# Fitting an antibody to the helices of formate dehydrogenase subunit delta

A mostly helical surface that mixes methionines and aromatic rings with charged and polar side chains poses a chemical problem: a binder must cover the greasy parts without stranding polar groups away from water. The target here was such a surface, on formate dehydrogenase subunit delta from Porticoccaceae, and the binder was an antibody Fv. All structures and binding effects below were computed and would need confirmation at the bench.

Target sequence: MSHDTDQLNHLIKMVNQIAANQPVELIGEEAAVNAVAGHIQKFWAPPMRERIGHYLAEGGEKLSLVAKKAVERI

Starting design: VH: QVQLVQSGAEVKKPGASVKVSCKASGYTFTDDDMSWVRQAPGQGLEWMGVIFTSGSTMYAQKLQGRVTMTTDTSTSTAYMELRSLRSDDTAVYYCARIEDTAMDVWGQGTTVTVSS VL: DIQMTQSPSSLSASVGDRVTITCRASEDIYNGLSWYQQKPGKAPKLLIYAADTLQTGVPSRFSGSGSGTDFTLTISSLQPEDFATYYCQQSIFLGTFGQGTKLEIK

In silico complex, binder last:
Amino acid sequence: MSHDTDQLNHLIKMVNQIAANQPVELIGEEAAVNAVAGHIQKFWAPPMRERIGHYLAEGGEKLSLVAKKAVERI
Amino acid sequence: QVQLVQSGAEVKKPGASVKVSCKASGYTFTDDDMSWVRQAPGQGLEWMGVIFTSGSTMYAQKLQGRVTMTTDTSTSTAYMELRSLRSDDTAVYYCARIEDTAMDVWGQGTTVTVSS
Amino acid sequence: DIQMTQSPSSLSASVGDRVTITCRASEDIYNGLSWYQQKPGKAPKLLIYAADTLQTGVPSRFSGSGSGTDFTLTISSLQPEDFATYYCQQSIFLGTFGQGTKLEIK
Repeated sequence: MSHDTDQLNHLIKMVNQIAANQPVELIGEEAAVNAVAGHIQKFWAPPMRERIGHYLAEGGEKLSLVAKKAVERI
Repeated sequence: QVQLVQSGAEVKKPGASVKVSCKASGYTFTDDDMSWVRQAPGQGLEWMGVIFTSGSTMYAQKLQGRVTMTTDTSTSTAYMELRSLRSDDTAVYYCARIEDTAMDVWGQGTTVTVSS
Repeated sequence: DIQMTQSPSSLSASVGDRVTITCRASEDIYNGLSWYQQKPGKAPKLLIYAADTLQTGVPSRFSGSGSGTDFTLTISSLQPEDFATYYCQQSIFLGTFGQGTKLEIK
């Protein structure tokens, strides 16, 4: 596994974990998606956002539903 | 001059709630997100969460379910409410504006004491 | 969660010394790290953001370096007003702070 692939897998894990911390049953899916998107837009550096966005463009298979929708909005 | 002025000290009993206000001035309130950070006596800083200009929030996992962050744009005021208080919630609570990914302006802090 | 470990937990140094404080993240946080200074009884003050960018108004004796998991705050010539506790903070995953480094002036 290359260093580049390891870094991408780390980003995928991280956004999935951020998404999983959202209490969808309490706040609803739309609010959860907006919170994750807001976090990435605010706090992730441009290379990180570009990398996860490119992964989504390739299909984003390992992204959870909330994470995938959040990345679509950045 | 950018300034965040917080509400005064609070003394609460376990099981109660507290709501701390943070009034902003000197910038366009709707341009920047707001974080809340607390510090128990003699301890380090603990991030509590953020409220984005959209109104969306993100909370520290340990506080999920007990904390609510809101804003009132008509008064340029952010609020943090912590419910079901316990003695280990005794801390100084800070609001802080987020610019360029970091908390560049902080309120003066609000001491909340939870004692039985 | 991402754990942020600072080293040392405390140190004593003399005016004029070069001081180095380190921060290690348990996971790659790219450059998503900031440094704060806190004096007793006061709110924290932002020193460095994006790992190495000096906040406006912060003296140039402060500098930050690092990326990925290992980060350093350096004070090139320690001044009496630098007595404080220093915190690092990552922002890319739920805002975790390091435990702090207390700097005492001899």

Binder residues carry HC or LC, for heavy or light chain, and are numbered sequentially along each chain, without an antibody numbering scheme. Residues with no prefix belong to the target. Each mutant was made from, and compared with, the best design so far, called the reference.

## 1. LC p.Leu94Arg

LC Leu94, in CDR-L3, only grazed Asn21 and His39. The predicted outcome of p.Leu94Arg for engagement of the target was a large loss.

No reliable bound arrangement emerged. A long, charged side chain may have been hard to accommodate here, but there were no contacts to test that idea against.

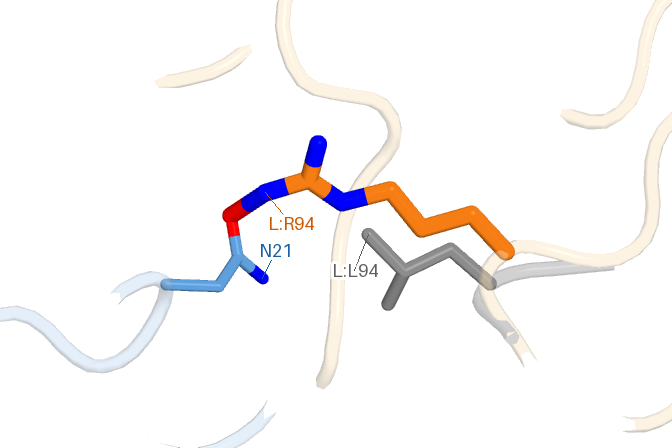
LC p.Leu94Arg is shown near Asn21, with the old side chain gray, the new one orange and target residues blue. In every panel, a dashed line is a polar contact in that particular model; the text follows the consensus of the predictions, so the two can differ.

## 2. HC p.Ile98His, LC p.Tyr30Gln and LC p.Phe93Tyr

HC Ile98, in CDR-H3, lay against Lys42 and Phe43 and made a backbone hydrogen bond to Lys42. LC Tyr30, in CDR-L1, touched Leu11 and Met48, while LC Phe93, in CDR-L3, covered Met14, Gln17 and Ile18. With all three replaced, predicted affinity worsened sharply.

The model could not place this mutant with confidence. Each substitution added polarity against largely nonpolar partners, a plausible cost, although none could be blamed individually.

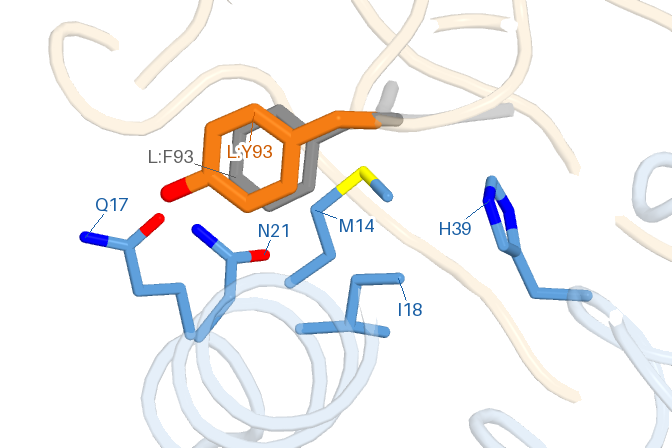
LC p.Phe93Tyr is shown with Met14, Gln17, Ile18, Asn21 and His39.

## 3. LC p.Tyr30Phe

This substitution removed only the hydroxyl from the ring that touched Leu11 and Met48. The change did not appreciably alter predicted affinity.

LC Phe30 kept both partners and reached Met14, which LC Phe93 gave up. That exchange may have left little net benefit, and the reference stayed as it was.

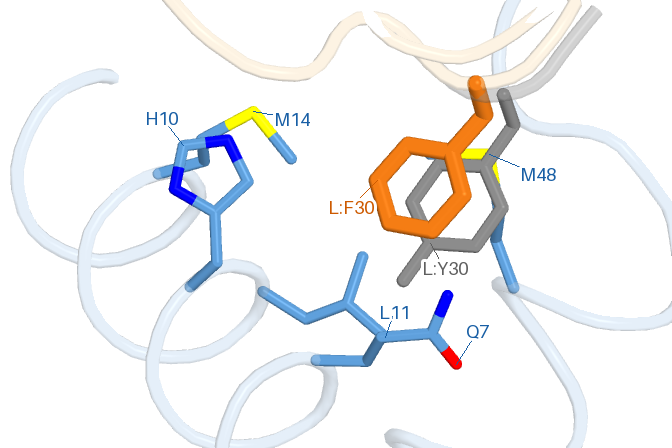
LC p.Tyr30Phe is shown with Gln7, His10, Leu11, Met14 and Met48.

## 4. LC p.Ser91Tyr

LC Ser91, in CDR-L3, offered a small polar side chain to Phe43. The predicted outcome of p.Ser91Tyr was an improvement, and this mutant became the reference.

LC Tyr91 also rested on Phe43, and HC Asp100 gained a backbone hydrogen bond to Lys42. The ring probably covered the phenylalanine more fully than serine could, and may have helped position the neighbouring CDR-H3.

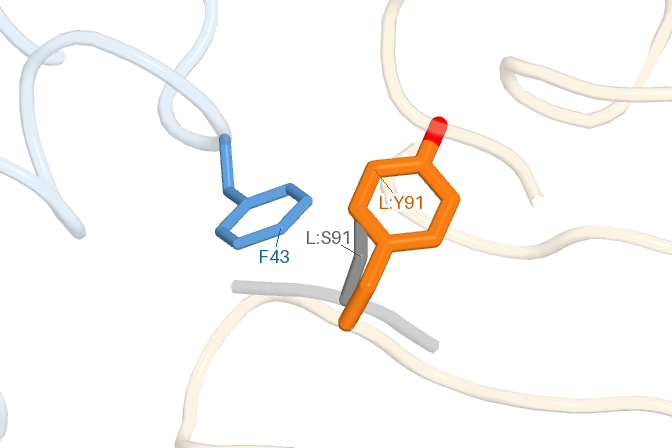
LC p.Ser91Tyr is shown beside Phe43.

## 5. LC p.Tyr30Phe with LC Tyr91 present

In the new reference, LC Tyr30 touched Leu11 and Met48 and also hydrogen-bonded to the backbone of Gln7. On removal of its hydroxyl, predicted affinity improved, and the substitution was carried forward.

LC Phe30 contacted Gln7, Leu11, Met14 and Met48, while LC Phe93 lost Met14 and HC Ser56 lost Ala35. A plain ring plausibly suited this greasy patch, but the contacts did not explain why it helped only now. The value of a substitution can depend on its background.

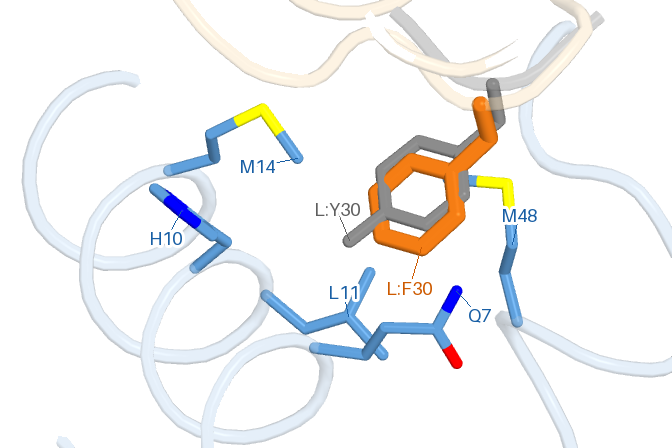
LC p.Tyr30Phe is shown among Gln7, His10, Leu11, Met14 and Met48.

## 6. HC p.Glu99Trp, HC p.Thr101Leu and LC p.Glu27Ala

In CDR-H3, HC Glu99 skimmed Lys42 and HC Thr101 touched Phe43. In CDR-L1, LC Glu27 formed a salt bridge with Lys13. Together, the substitutions greatly decreased predicted affinity.

HC Leu101 stayed on Phe43, but neither HC Trp99 nor LC Ala27 held a steady target contact. Lys42 lost its packing with HC Asp33 and its backbone hydrogen bond with HC Ile98. Regained contacts with Ala35 and Met14 did not compensate. A disturbed hold on Lys42, the missing salt bridge, or both could have been responsible.

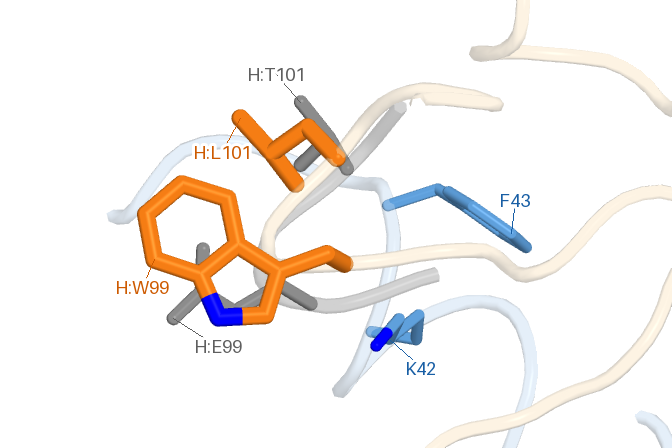
HC p.Thr101Leu and HC p.Glu99Trp are shown with Lys42 and Phe43.

## 7. HC p.Ile98Val

HC Ile98 packed against Lys42 and Phe43, with a backbone hydrogen bond to the lysine. The predicted outcome of shortening it to valine was essentially no change, so the reference stood.

HC Val98 preserved these interactions, and HC Met58 additionally reached Gln22. A smaller branched hydrophobe apparently sufficed.

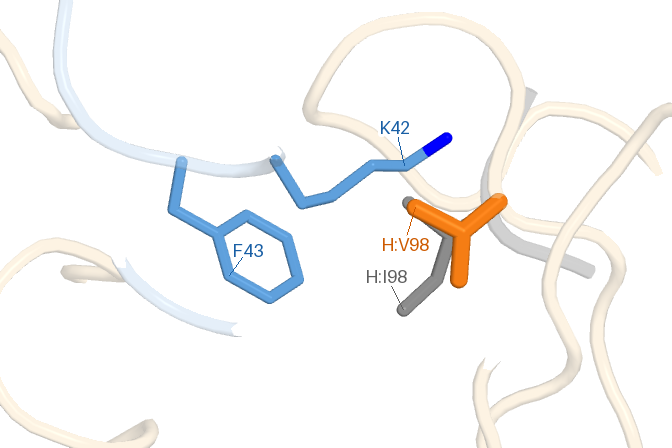
HC p.Ile98Val is shown with Lys42 and Phe43.

## 8. LC p.Gly95Ala

LC Gly95, in CDR-L3, had no lasting contact with the target. With alanine there, predicted affinity was maintained, and the reference was kept.

LC Ala95 likewise stayed clear of the target, although HC Met58 lost Ile18. The loop seemed to tolerate a methyl group without profiting from it.

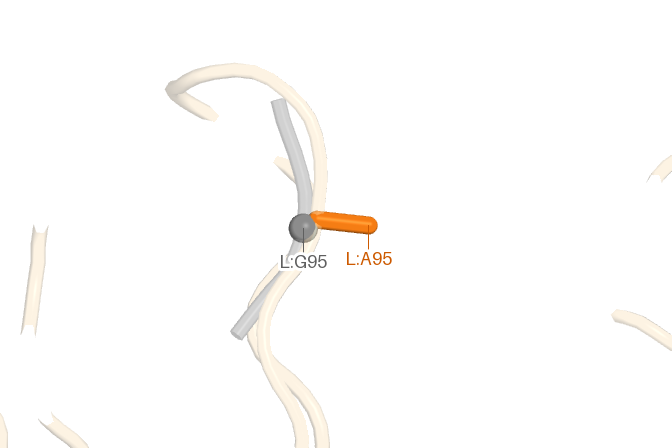
LC p.Gly95Ala is shown with no target residue close enough to draw.

## 9. LC p.Ile92Thr

LC Ile92, in CDR-L3, nestled against Met14, Trp44 and Met48 and made backbone hydrogen bonds to His39 and Trp44. The change to threonine left predicted affinity about the same and was not retained.

LC Thr92 lost Met48 but kept the other interactions. Both residues branch at the beta carbon, so a compact shape that preserved the backbone bonds may have mattered more than strict hydrophobicity.

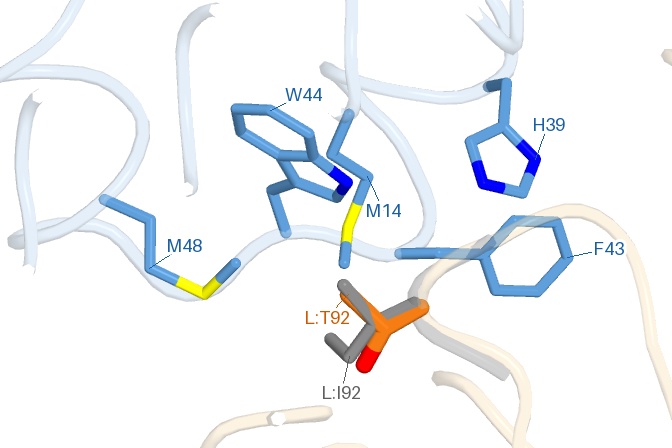
LC p.Ile92Thr is shown with Met14, His39, Phe43, Trp44 and Met48.

## 10. HC p.Asp33Tyr, LC p.Ile92Tyr and LC p.Phe93Ile

HC Asp33, in CDR-H1, formed a salt bridge with Lys42. LC Ile92 sat among Met14, Trp44 and Met48, and LC Phe93 lay on Gln17 and Ile18. The predicted outcome of this combination was a large loss.

No dependable model of the complex resulted. Crowding by either new tyrosine was conceivable, but the three effects could not be separated.

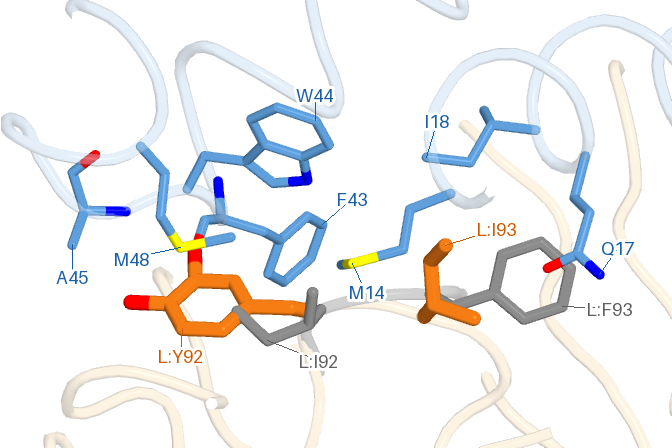
LC p.Ile92Tyr and LC p.Phe93Ile are shown with Met14, Gln17, Ile18, Phe43, Trp44, Ala45 and Met48.

## 11. HC p.Thr57Trp, LC p.Phe93Met and LC p.Leu94Trp

HC Thr57, in CDR-H2, brushed Gln22 and Ala35. LC Phe93 touched Gln17 and Ile18, and LC Leu94 lay just within reach of Asn21 and His39. With these substitutions, predicted affinity worsened.

HC Trp57 scarcely met Ala35, LC Met93 added Met14 to its partners, and LC Trp94 settled against Ile18 and Asn21. These extra contacts did not explain the loss, though fitting two bulky indoles might have strained the loops.

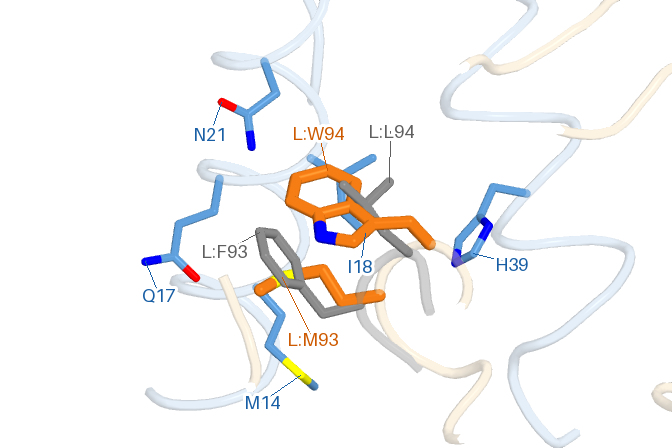
LC p.Phe93Met and LC p.Leu94Trp are shown with Met14, Gln17, Ile18, Asn21 and His39.

## 12. HC p.Ile98Val, HC p.Asp100Lys and LC p.Phe93Leu

HC Ile98 and HC Asp100 both made backbone hydrogen bonds to Lys42, with the isoleucine also packing against Lys42 and Phe43. LC Phe93 rested on Gln17 and Ile18. The combined change increased predicted affinity, making this mutant the reference.

Each new residue kept its predecessor's contacts. HC Glu99 gained a backbone hydrogen bond to Lys42, and HC Met58 reached Gln22. Because the bond from HC position 100 used the backbone, it could survive a charge reversal. Valine alone had been neutral, suggesting that the gain involved one or both of the other substitutions, perhaps through a better-seated CDR-H3.

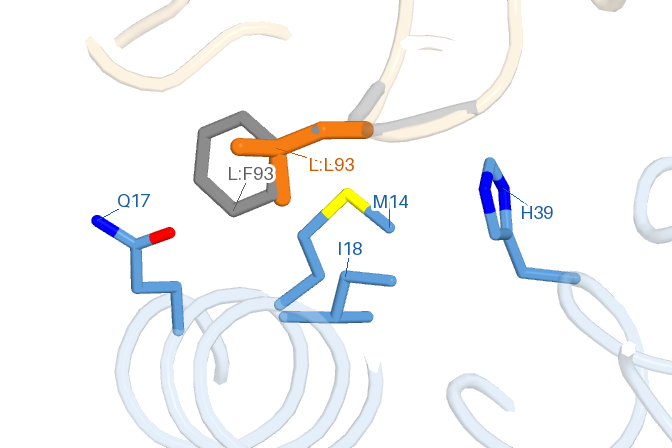
LC p.Phe93Leu is shown with Met14, Gln17, Ile18 and His39.

## 13. HC p.Phe52Thr

HC Phe52, in CDR-H2, spread across Gly38, His39, Lys42 and Phe43. The predicted outcome of p.Phe52Thr was a loss.

HC Thr52 made no stable target contact, and HC Glu99 lost its bond to Lys42. Asn21 gained a hydrogen bond from HC Gln61 and packing from LC Leu94, but these did not make up the difference. Glycine leaves a helix surface open to a flat ring, and threonine was probably too short to reach it.

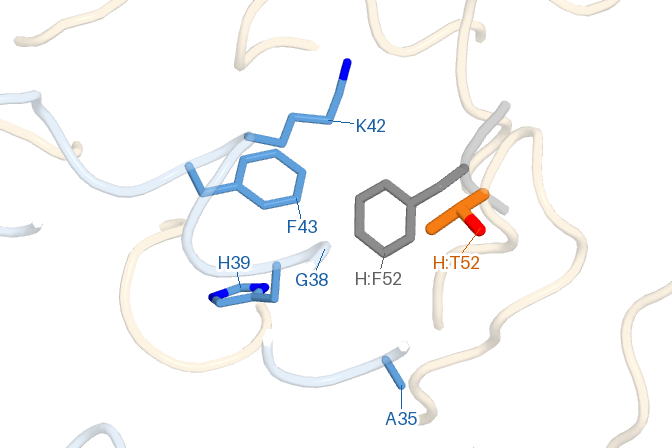
HC p.Phe52Thr is shown with Ala35, Gly38, His39, Lys42 and Phe43.

## 14. LC p.Ile92Phe

LC Ile92 still contacted Met14, Trp44 and Met48, with backbone bonds to His39 and Trp44. With phenylalanine in its place, predicted affinity worsened greatly.

LC Phe92 kept all those interactions and added Leu11, but LC Phe30 lost Met14 and HC Met58 lost Gln22. The ring probably overfilled the space and displaced its neighbours. This agreed with the tolerance for threonine and the poor showing of the combination containing LC Tyr92.

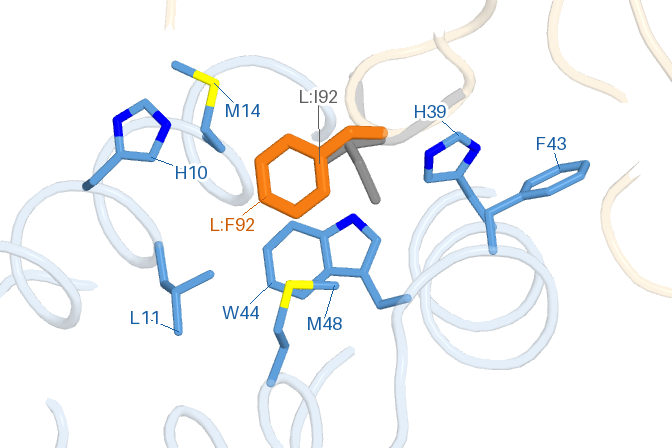
LC p.Ile92Phe is shown with His10, Leu11, Met14, His39, Phe43, Trp44 and Met48.

## 15. HC p.Asp33Thr

HC Asp33 lay against Lys42 and paired with its charge. The change to threonine did not noticeably alter predicted affinity, and the reference remained.

HC Thr33 kept the packing without the salt bridge. The ion pair may have contributed little once the cost of shedding water was paid.

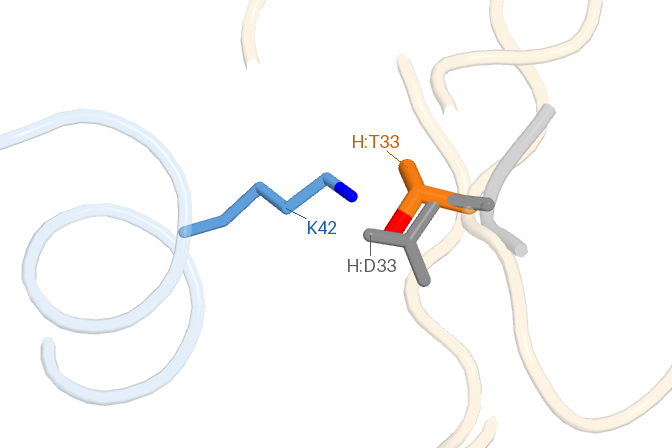
HC p.Asp33Thr is shown beside Lys42.

## What the target wants from a binder

The best design was mutant 12, which carried LC p.Tyr30Phe, LC p.Ser91Tyr, LC p.Phe93Leu, HC p.Ile98Val and HC p.Asp100Lys. Its interface was confidently modelled, and its predicted binding was far better than that of the starting design.

Final design: VH: QVQLVQSGAEVKKPGASVKVSCKASGYTFTDDDMSWVRQAPGQGLEWMGVIFTSGSTMYAQKLQGRVTMTTDTSTSTAYMELRSLRSDDTAVYYCARVEKTAMDVWGQGTTVTVSS VL: DIQMTQSPSSLSASVGDRVTITCRASEDIFNGLSWYQQKPGKAPKLLIYAADTLQTGVPSRFSGSGSGTDFTLTISSLQPEDFATYYCQQYILLGTFGQGTKLEIK

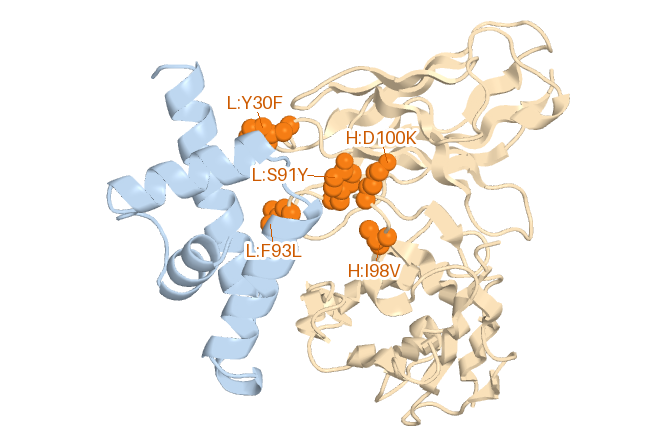
The whole final complex is shown with the target pale blue, the binder pale orange and the side chains that differ from the start as orange spheres.

The predictions favored aromatic rings at three places: HC Phe52 across Gly38, His39, Lys42 and Phe43; LC Tyr91 against Phe43; and, with that tyrosine present, LC Phe30 over Leu11, Met14 and Met48. LC position 92 called for a compact, branched residue, isoleucine or threonine, with backbone bonds to His39 and Trp44. Leucine served at LC position 93, against Gln17 and Ile18, and valine or isoleucine at HC position 98. Lys42 was held by backbone hydrogen bonds from HC positions 98 to 100, while its salt bridge with HC Asp33 appeared dispensable.

The predictions argued against a ring at LC position 92, arginine at LC position 94 and trimming HC Phe52 to threonine. Combinations that added polarity over greasy patches or tryptophans at the rim also fared poorly. A close fit that left neighbouring interactions intact appeared to matter more than added contacts.